# Tuning a minibinder against a GIY-YIG nuclease family protein

The target is a GIY-YIG nuclease family protein from Chitinibacteraceae.

Target sequence: MQPWFVYILQCRDGSLYTGVAVDVAKRFAAHQAGKGAKYTRAHPPESIALTLPCINRSVAQKIEYAIKQLSVQQKRCWIAGDLTQLAGRFAQNEKGIWLEPSPCLVFEDIPIVVVSDQL

Starting binder: MTKAELMYYIADTREVVIINGKFFMEYMAEGDKDDADDRLSFIYMAGGDLAVLYYRSNVKNDPEVAKAFSDLMSDIDALKAELKKLLQ

Predicted complex (target, then binder):
Amino acid sequence: MQPWFVYILQCRDGSLYTGVAVDVAKRFAAHQAGKGAKYTRAHPPESIALTLPCINRSVAQKIEYAIKQLSVQQKRCWIAGDLTQLAGRFAQNEKGIWLEPSPCLVFEDIPIVVVSDQL
Amino acid sequence: MTKAELMYYIADTREVVIINGKFFMEYMAEGDKDDADDRLSFIYMAGGDLAVLYYRSNVKNDPEVAKAFSDLMSDIDALKAELKKLLQ
Repeated sequence: MQPWFVYILQCRDGSLYTGVAVDVAKRFAAHQAGKGAKYTRAHPPESIALTLPCINRSVAQKIEYAIKQLSVQQKRCWIAGDLTQLAGRFAQNEKGIWLEPSPCLVFEDIPIVVVSDQL
Repeated sequence: MTKAELMYYIADTREVVIINGKFFMEYMAEGDKDDADDRLSFIYMAGGDLAVLYYRSNVKNDPEVAKAFSDLMSDIDALKAELKKLLQ
């Protein structure tokens, strides 16, 4: 099992950056050194505001995408410890690691091709 | 591994590929080709990880599983080609 983490960075200008990594401390250091992402080069990161341990990369990327859909105020709620919205879609095991609760279904027939029409 | 489990991983891979494709398009719209390229790399990884799982499985000869896998890999290959072209 290779855990992945979703993280939110607090940037100096008040903005928030969301990413995924195996090693958040190393990834944060890369962002601080200007080697992380275009966004964090323009918006220098100040601290790690939130980390969420995930069972694997798939869950981490699903949660990352869910965070991207949140307003800033909703992100601030998650940073403050209110994860009720996350707990409505995902579960934690006994070690607090986030996972999908059941392999039940059902992204049937979502065509990949639809993505390519959004330039 | 059961047939149901492999069919789940096929569907899960499709979802993850779609998510990374959406991130790719968002980064390209922002002029961030480096972060877009990282998302294309995750699409390659997702396809590769599923292929390893499929070919090592004891259900790869099931016609439903084989078709679902083949259809997904074809869709992923088409997407990879399109996104790589956009990065050029």

All structures and binding effects here are computed, not measured, so they could be mistaken.

## Design 1: Y8W/L83F

The Y8W/L83F variant's predicted affinity is higher than the starting binder's. On binder helix 1, Y8 hydrogen-bonds to the target's E100 and rests against P103. Tryptophan gives up that bond and lightly brushes target E100, S102, P103 and C104, while binder E15 gains a salt bridge to target R89. Position 83, on helix 3, stays out of the interface. The new salt bridge may help, but neither mutation can be credited alone. This becomes the current lead.

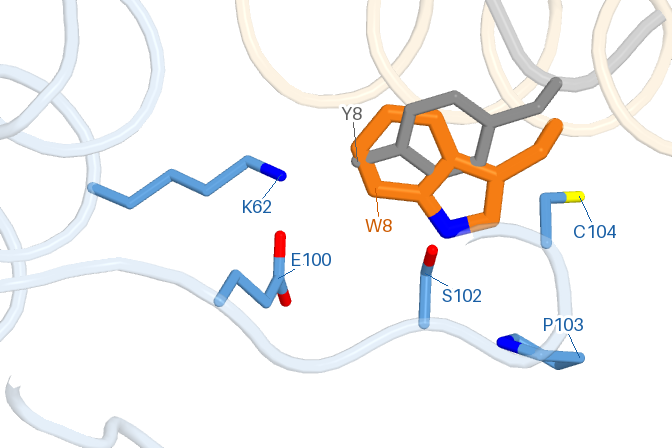
Y8W beside target K62, E100 and S102 to C104, with the old side chain gray, the new one orange and target residues blue. Dashes in these pictures mark polar contacts in a single prediction; the text goes by what most predictions agree on, which may be fewer bonds.

## Design 2: E5K/E15T

Incorporating E5K/E15T is predicted to reduce affinity. Binder E15, on helix 1, forms salt bridges with the target's K62 and R89. Short, neutral threonine keeps neither and meets target F107 instead. The binder repositions, picking up contacts with target I112 and V115 but losing the hydrogen bond from its K22 to target Y65. Position 5 has no lasting contact either way, so the lost charge pairs are the likelier cause.

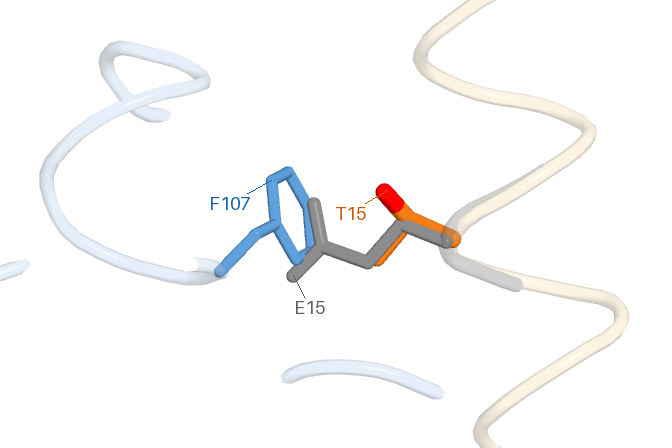
E15T near target F107, with the old binder overlaid on the new pose.

## Design 3: E5L/I19L/D32E

The model's verdict on E5L/I19L/D32E is sharply impaired binding. Binder I19 sits against the target's K62 and Y65; leucine keeps both and adds Q61, while L5 reaches target F107. In the binder's loop, the longer E32 still touches target K38 but loses aspartate's hydrogen bond to its backbone. The binder moves, and its K22 no longer bonds to Y65. Extra nonpolar contact apparently does not make up for those bonds.

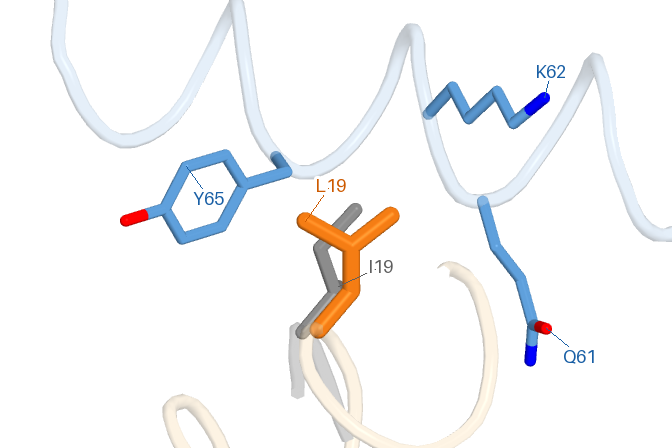
I19L among target Q61, K62 and Y65.

## Design 4: V16K/F23E/F42D

The V16K/F23E/F42D variant is predicted to be a far weaker binder than the current lead, and it has no reliable placement on the target. In the lead, V16 touches the target's S58, F23 lies across E64, Y65 and K68, and F42, on helix 2, covers W4, R57 and Q61. Charges in these spots would be costly to strip of water, a plausible reason for the result.

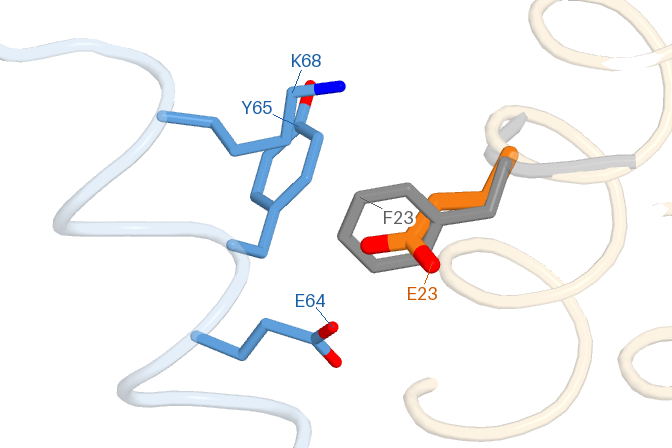
F23E with target E64, Y65 and K68, the variant overlaid on the earlier design's pose.

## Design 5: Y27K/E30Q

With Y27K/E30Q, the binder is expected to grip the target less well. Both positions lie late in helix 1. Lysine at 27 grazes the target's Y17, as tyrosine did. E30 has a backbone hydrogen bond to target K38, whereas Q30 only skims that residue as the binder settles differently. Both mutations make the binder more positive near a target lysine, which may contribute.

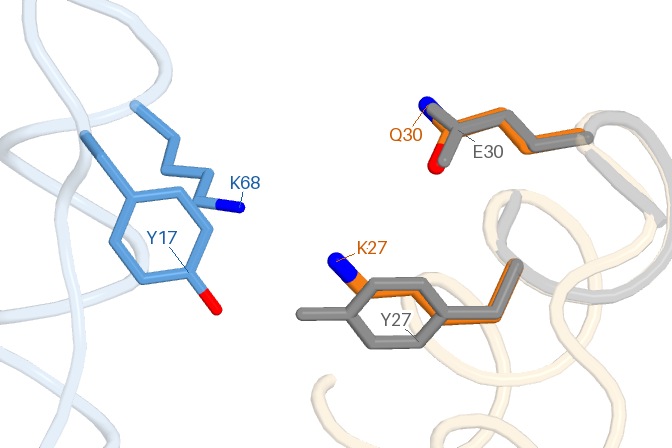
Y27K and E30Q with target Y17 and K68, the old binder overlaid on the new pose.

## Design 6: V16I/F42Y

Predicted affinity for V16I/F42Y is lower than the current lead's. Isoleucine keeps valine's contact with the target's S58 and adds K62. Tyrosine keeps phenylalanine's contacts with target W4 and R57 but loses Q61, and the binding position changes. The mutations add just a methyl and a hydroxyl, suggesting that at least one site has little room to spare.

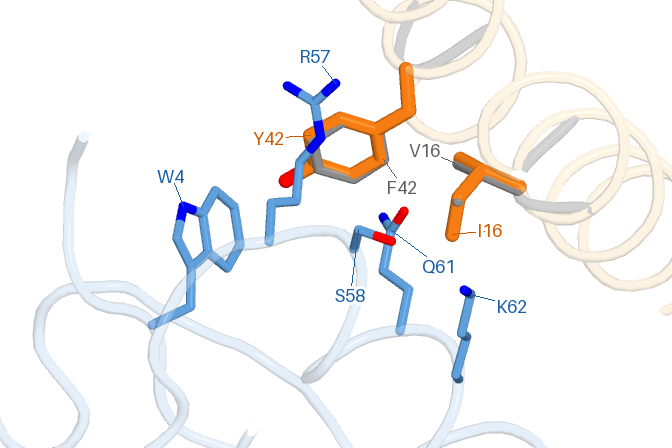
F42Y and V16I with target W4, R57, S58, Q61 and K62, the old binder overlaid on the new pose.

## Design 7: E5L/E15R/N20D

Adding E5L/E15R/N20D should cut affinity steeply, according to the prediction, which yields no trustworthy complex. Arginine brings a positive charge to where binder E15 pairs with the target's K62 and R89, so repulsion is a likely factor. N20D also alters the amide that hydrogen-bonds to target Q61. Position 5 has no regular partner in the lead.

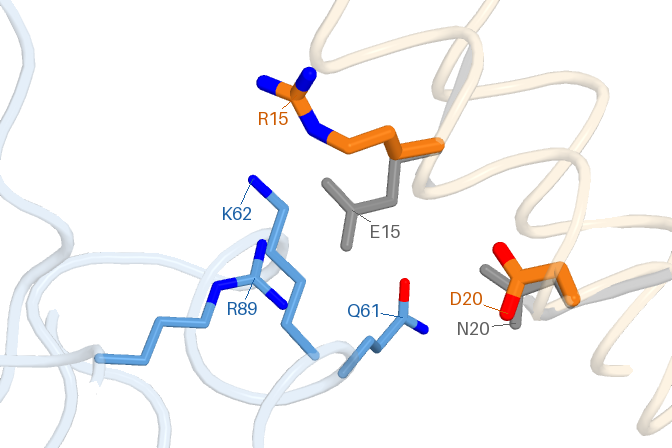
E15R and N20D with target Q61, K62 and R89, the variant overlaid on the earlier design's pose.

## Design 8: D12S/E15I/F42M

For D12S/E15I/F42M, the model returns impaired binding. Binder D12 hydrogen-bonds to the target's S58 and forms a salt bridge with K62; serine manages only a hydrogen bond to K62. I15 trades its predecessor's salt bridges for contact with target P103 and F107. M42 loses the aromatic ring's packing and just grazes target V20 and Q61. The binder shifts, and its K22 bond to target Y65 goes. Removing both acids relieves their crowding with target E100, but that seems too little compensation.

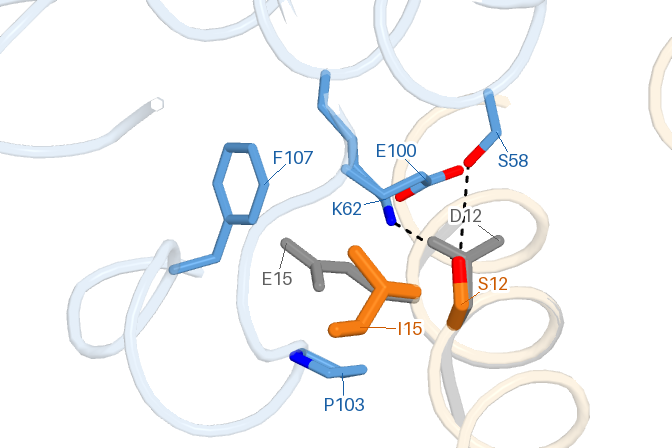
E15I and D12S with target S58, K62, E100, P103 and F107, the old binder overlaid on the new pose.

## Design 9: A4E/E15R/E30H

A4E/E15R/E30H is modelled as a much weaker binder than the current lead. Position 4 loses a faint contact with the target's C104, while H30 keeps the backbone bond to target K38. R15 lies against target F107, without the salt bridges to K62 and R89. As in design 2, helix 1 picks up target I112 and loses its bond to Y65, again suggesting that the acid at 15 holds it in place.

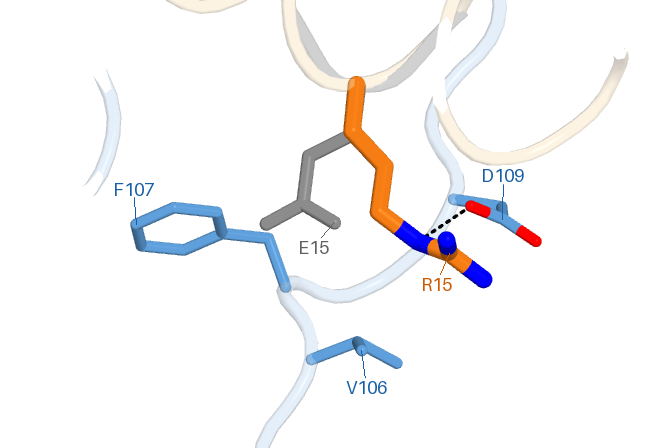
E15R near target V106, F107 and D109, with the old binder overlaid on the new pose.

## Design 10: I19Q/K22M

With I19Q/K22M, the predicted grip is far worse, and the model cannot place the binder with confidence. In the lead, both helix 1 residues lean on the target's Y65; I19 also touches K62, and K22 adds a hydrogen bond to the tyrosine. Glutamine makes a nonpolar contact polar, while methionine lacks lysine's amine. Either could undermine the hold on Y65.

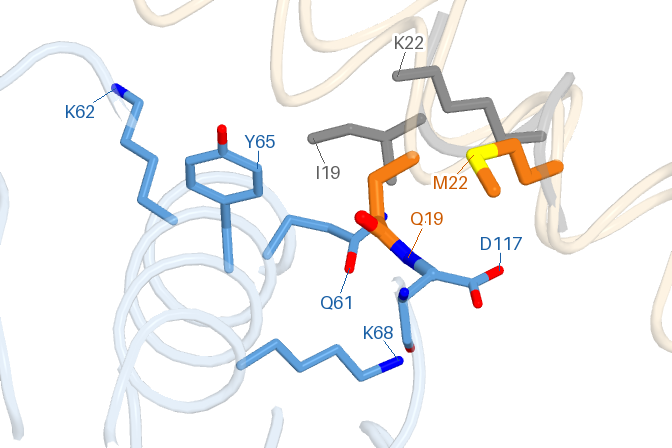
I19Q and K22M with target Q61, K62, Y65, K68 and D117.

## Design 11: E26R/A46M

The E26R/A46M variant's computed affinity is far below the current lead's. Binder E26 has no persistent contact in the lead, though it pairs with the target's K68 in the starting design. Arginine brushes that lysine, an unpromising match of charges. On helix 2, M46 loses alanine's light touch on target R57. The binder moves, separating its E15, D35 and F42 from target R89, A37 and W4, respectively, so the cost appears to spread beyond the mutated sites.

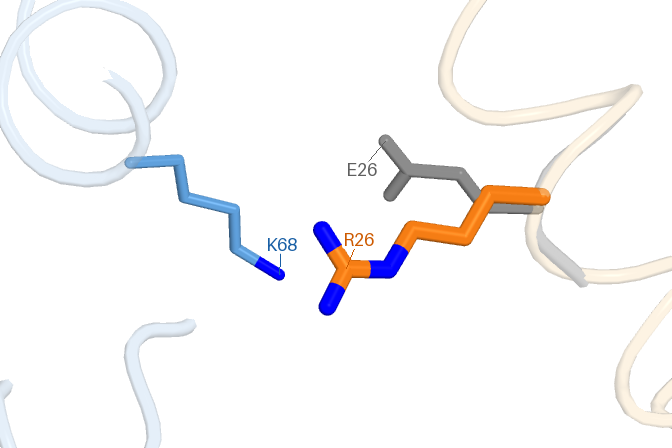
E26R near target K68, with the old binder overlaid on the new pose.

## Design 12: W8H/F23H/Y27L

Incorporating W8H/F23H/Y27L is expected to lower affinity greatly. H8 grazes only the target's E100, H23 retains just a loose touch on target E64, Y65 and K68, and L27 no longer reaches target Y17. The binder repositions, and its E15 loses target R89. Each mutation shrinks an aromatic side chain, so helix 1 probably fills the target's surface less well.

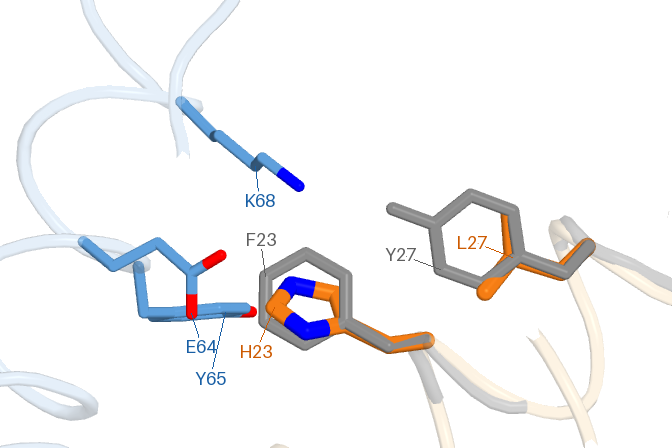
F23H and Y27L with target E64, Y65 and K68, the old binder overlaid on the new pose.

## Design 13: E5Q/D35S/S74A

The model reports improved binding for E5Q/D35S/S74A. Q5 settles against the target's C104, where glutamate had no stable contact. On helix 2, S35 gives up aspartate's packing against target A37 and its bond to the K38 backbone, and only skims G36 and A37. Meanwhile, binder Y27 gains a hydrogen bond to target Y17. Position 74, on helix 3, stays clear of the target. The new contacts may outweigh the lost ones, though no single mutation is isolated. This is now the current lead.

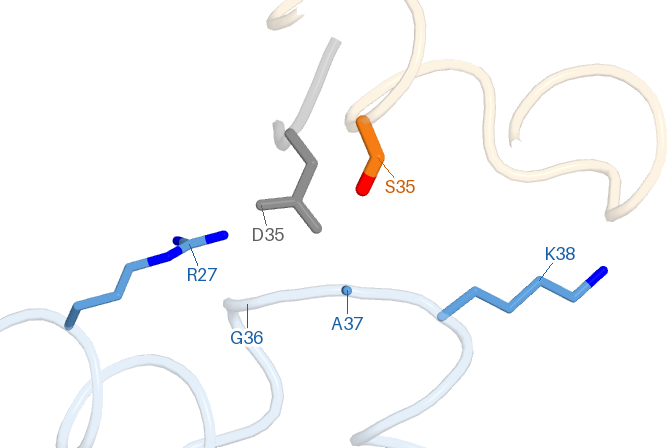
D35S with target R27, G36, A37 and K38.

## Design 14: S35A/D49S/L79Y

The S35A/D49S/L79Y variant is predicted to bind far more weakly than the new lead. Binder D49, on helix 2, forms a salt bridge with the target's R57; serine loses it and merely brushes target I112. A35 drops serine's light contacts, and position 79 remains outside the interface. The missing salt bridge is the most visible explanation.

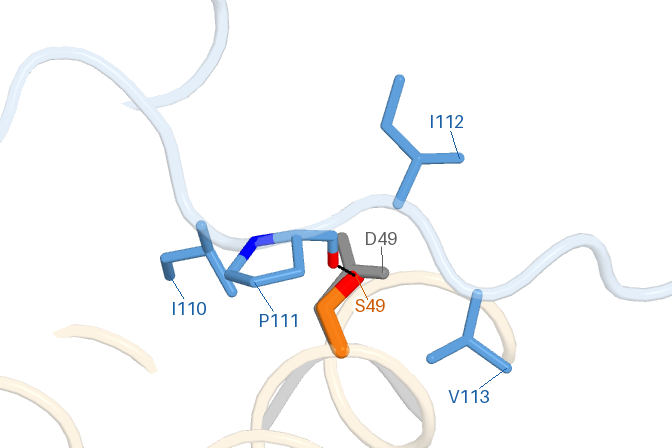
D49S near target I110 to V113, with the old binder overlaid on the new pose.

## Design 15: V16M/Y27F/L72W

With V16M/Y27F/L72W, the modelled grip is much poorer. Methionine reaches beyond the target's S58 to Q61 and K62, while F27 lacks the hydroxyl that bonds to target Y17. Position 72 touches the target in neither design. The binder shifts, and helix 2 loses F42's contact with target W4 and both the M45 and D49 contacts with target R57. Extra bulk at 16 may pry that helix away, though W72 could also disturb the binder's fold.

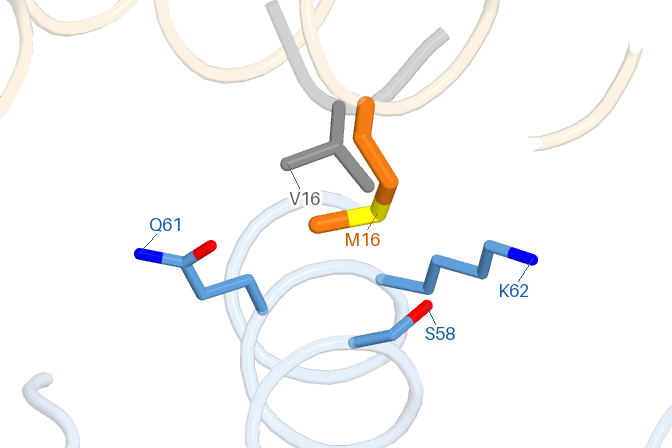
V16M among target S58, Q61 and K62.

## Design 16: V16A/Y27E/S35P

Predicted affinity for V16A/Y27E/S35P is much lower than the current lead's. Alanine only grazes the target's S58 and K62, E27 loses the bond to target Y17, and P35 has no lasting contact. The rearranged binder gains a salt bridge from its D32 to target R41, but its D12 lets go of S58 and its E15 of K62. Smaller and larger residues at 16 have both fared poorly, hinting that valine's size suits the site, although other mutations always came along.

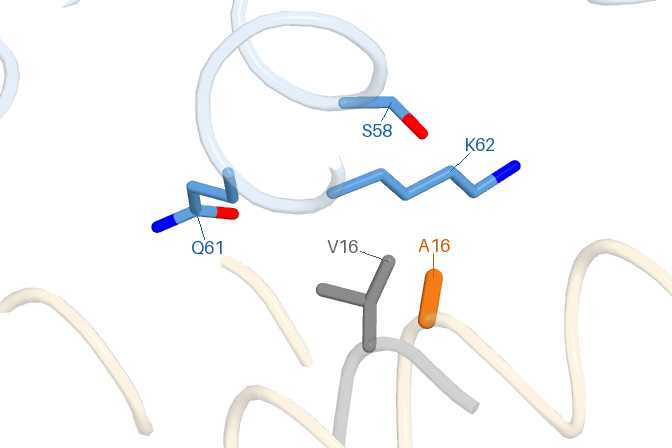
V16A among target S58, Q61 and K62.

## Design 17: V16Q/F23W/F42Q

Introducing V16Q/F23W/F42Q is predicted to weaken binding severely, leaving no dependable binding position. These are the binder sites mutated in design 4, this time without charges. Glutamines put polar amides where the lead has nonpolar contacts with the target's S58 and W4, and tryptophan may be too large for F23's place by target Y65. Avoiding charge does not seem to be enough.

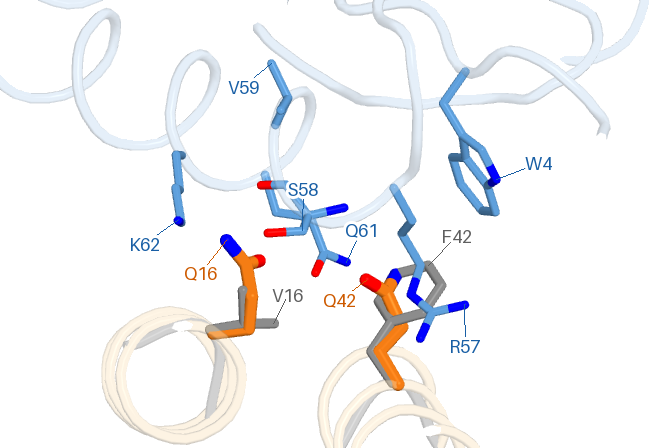
F42Q and V16Q with target W4, R57, S58, V59, Q61 and K62, the variant overlaid on the earlier design's pose.

## Design 18: G21A/G31K/D49A

The model's result for G21A/G31K/D49A is heavily impaired binding. Position 21 stays off the target, and K31, in the binder's loop, grazes the target's K38 as glycine did. A49 loses the salt bridge to target R57. That echoes design 14 and supports a role for the acid, although replacing a flexible loop glycine with a lysine next to K38 could also hurt.

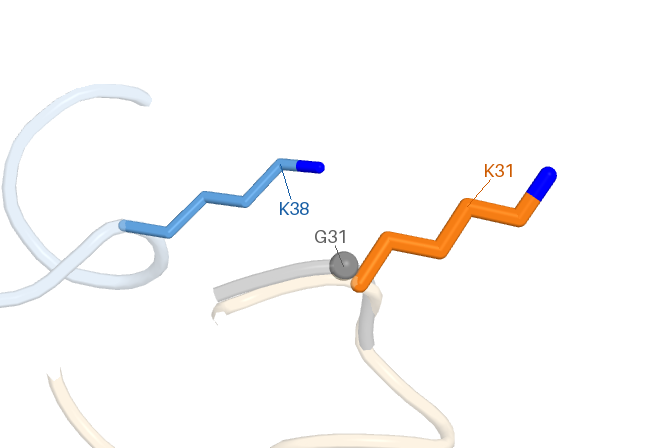
G31K near target K38.

## What this target wants

Design 13 is the best overall, carrying E5Q/Y8W/D35S/S74A/L83F, and is predicted to bind far better than the starting binder.

Final binder: MTKAQLMWYIADTREVVIINGKFFMEYMAEGDKDSADDRLSFIYMAGGDLAVLYYRSNVKNDPEVAKAFSDLMADIDALKAEFKKLLQ

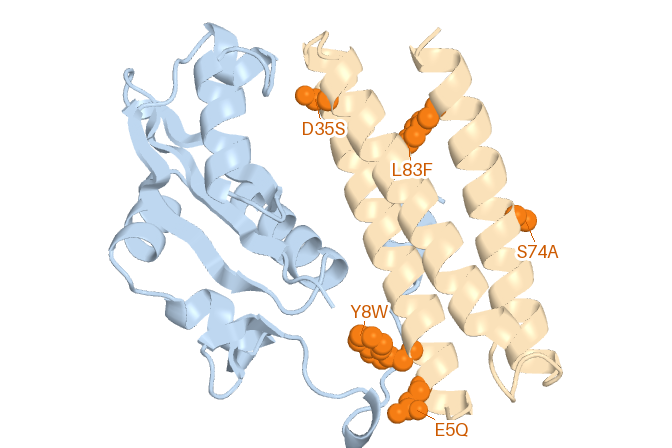
The final complex, with the target pale blue, the binder pale orange and side chains that differ from the start as orange spheres.

The predictions favor a closely fitted nonpolar center on binder helices 1 and 2: valine at 16 against the target's S58, isoleucine at 19 against K62 and Y65, and phenylalanines at 23 by Y65 and at 42 by W4 and R57. Binder M45 adds contact with R57.

Around that center, they favor acids facing the target's basic residues: binder D12 and E15 at K62, E15 also at R89, E26 at K68, and D49 at R57. Binder R39 supplies the reverse pairing with target E64. Hydrogen bonds from binder N20, K22 and Y27 reach target Q61, Y65 and Y17, respectively, while binder E30 and D32 hold K38. At the edge, the best design sets Q5 and W8 against the target's E100 to C104 stretch and has a small serine at 35.

Since the mutations always came in groups, each preference is an inference. The predictions argue against neutralizing or reversing the acids at 15 and 49, resizing the central side chains or making them polar, and trading established salt bridges and hydrogen bonds for scattered nonpolar contacts.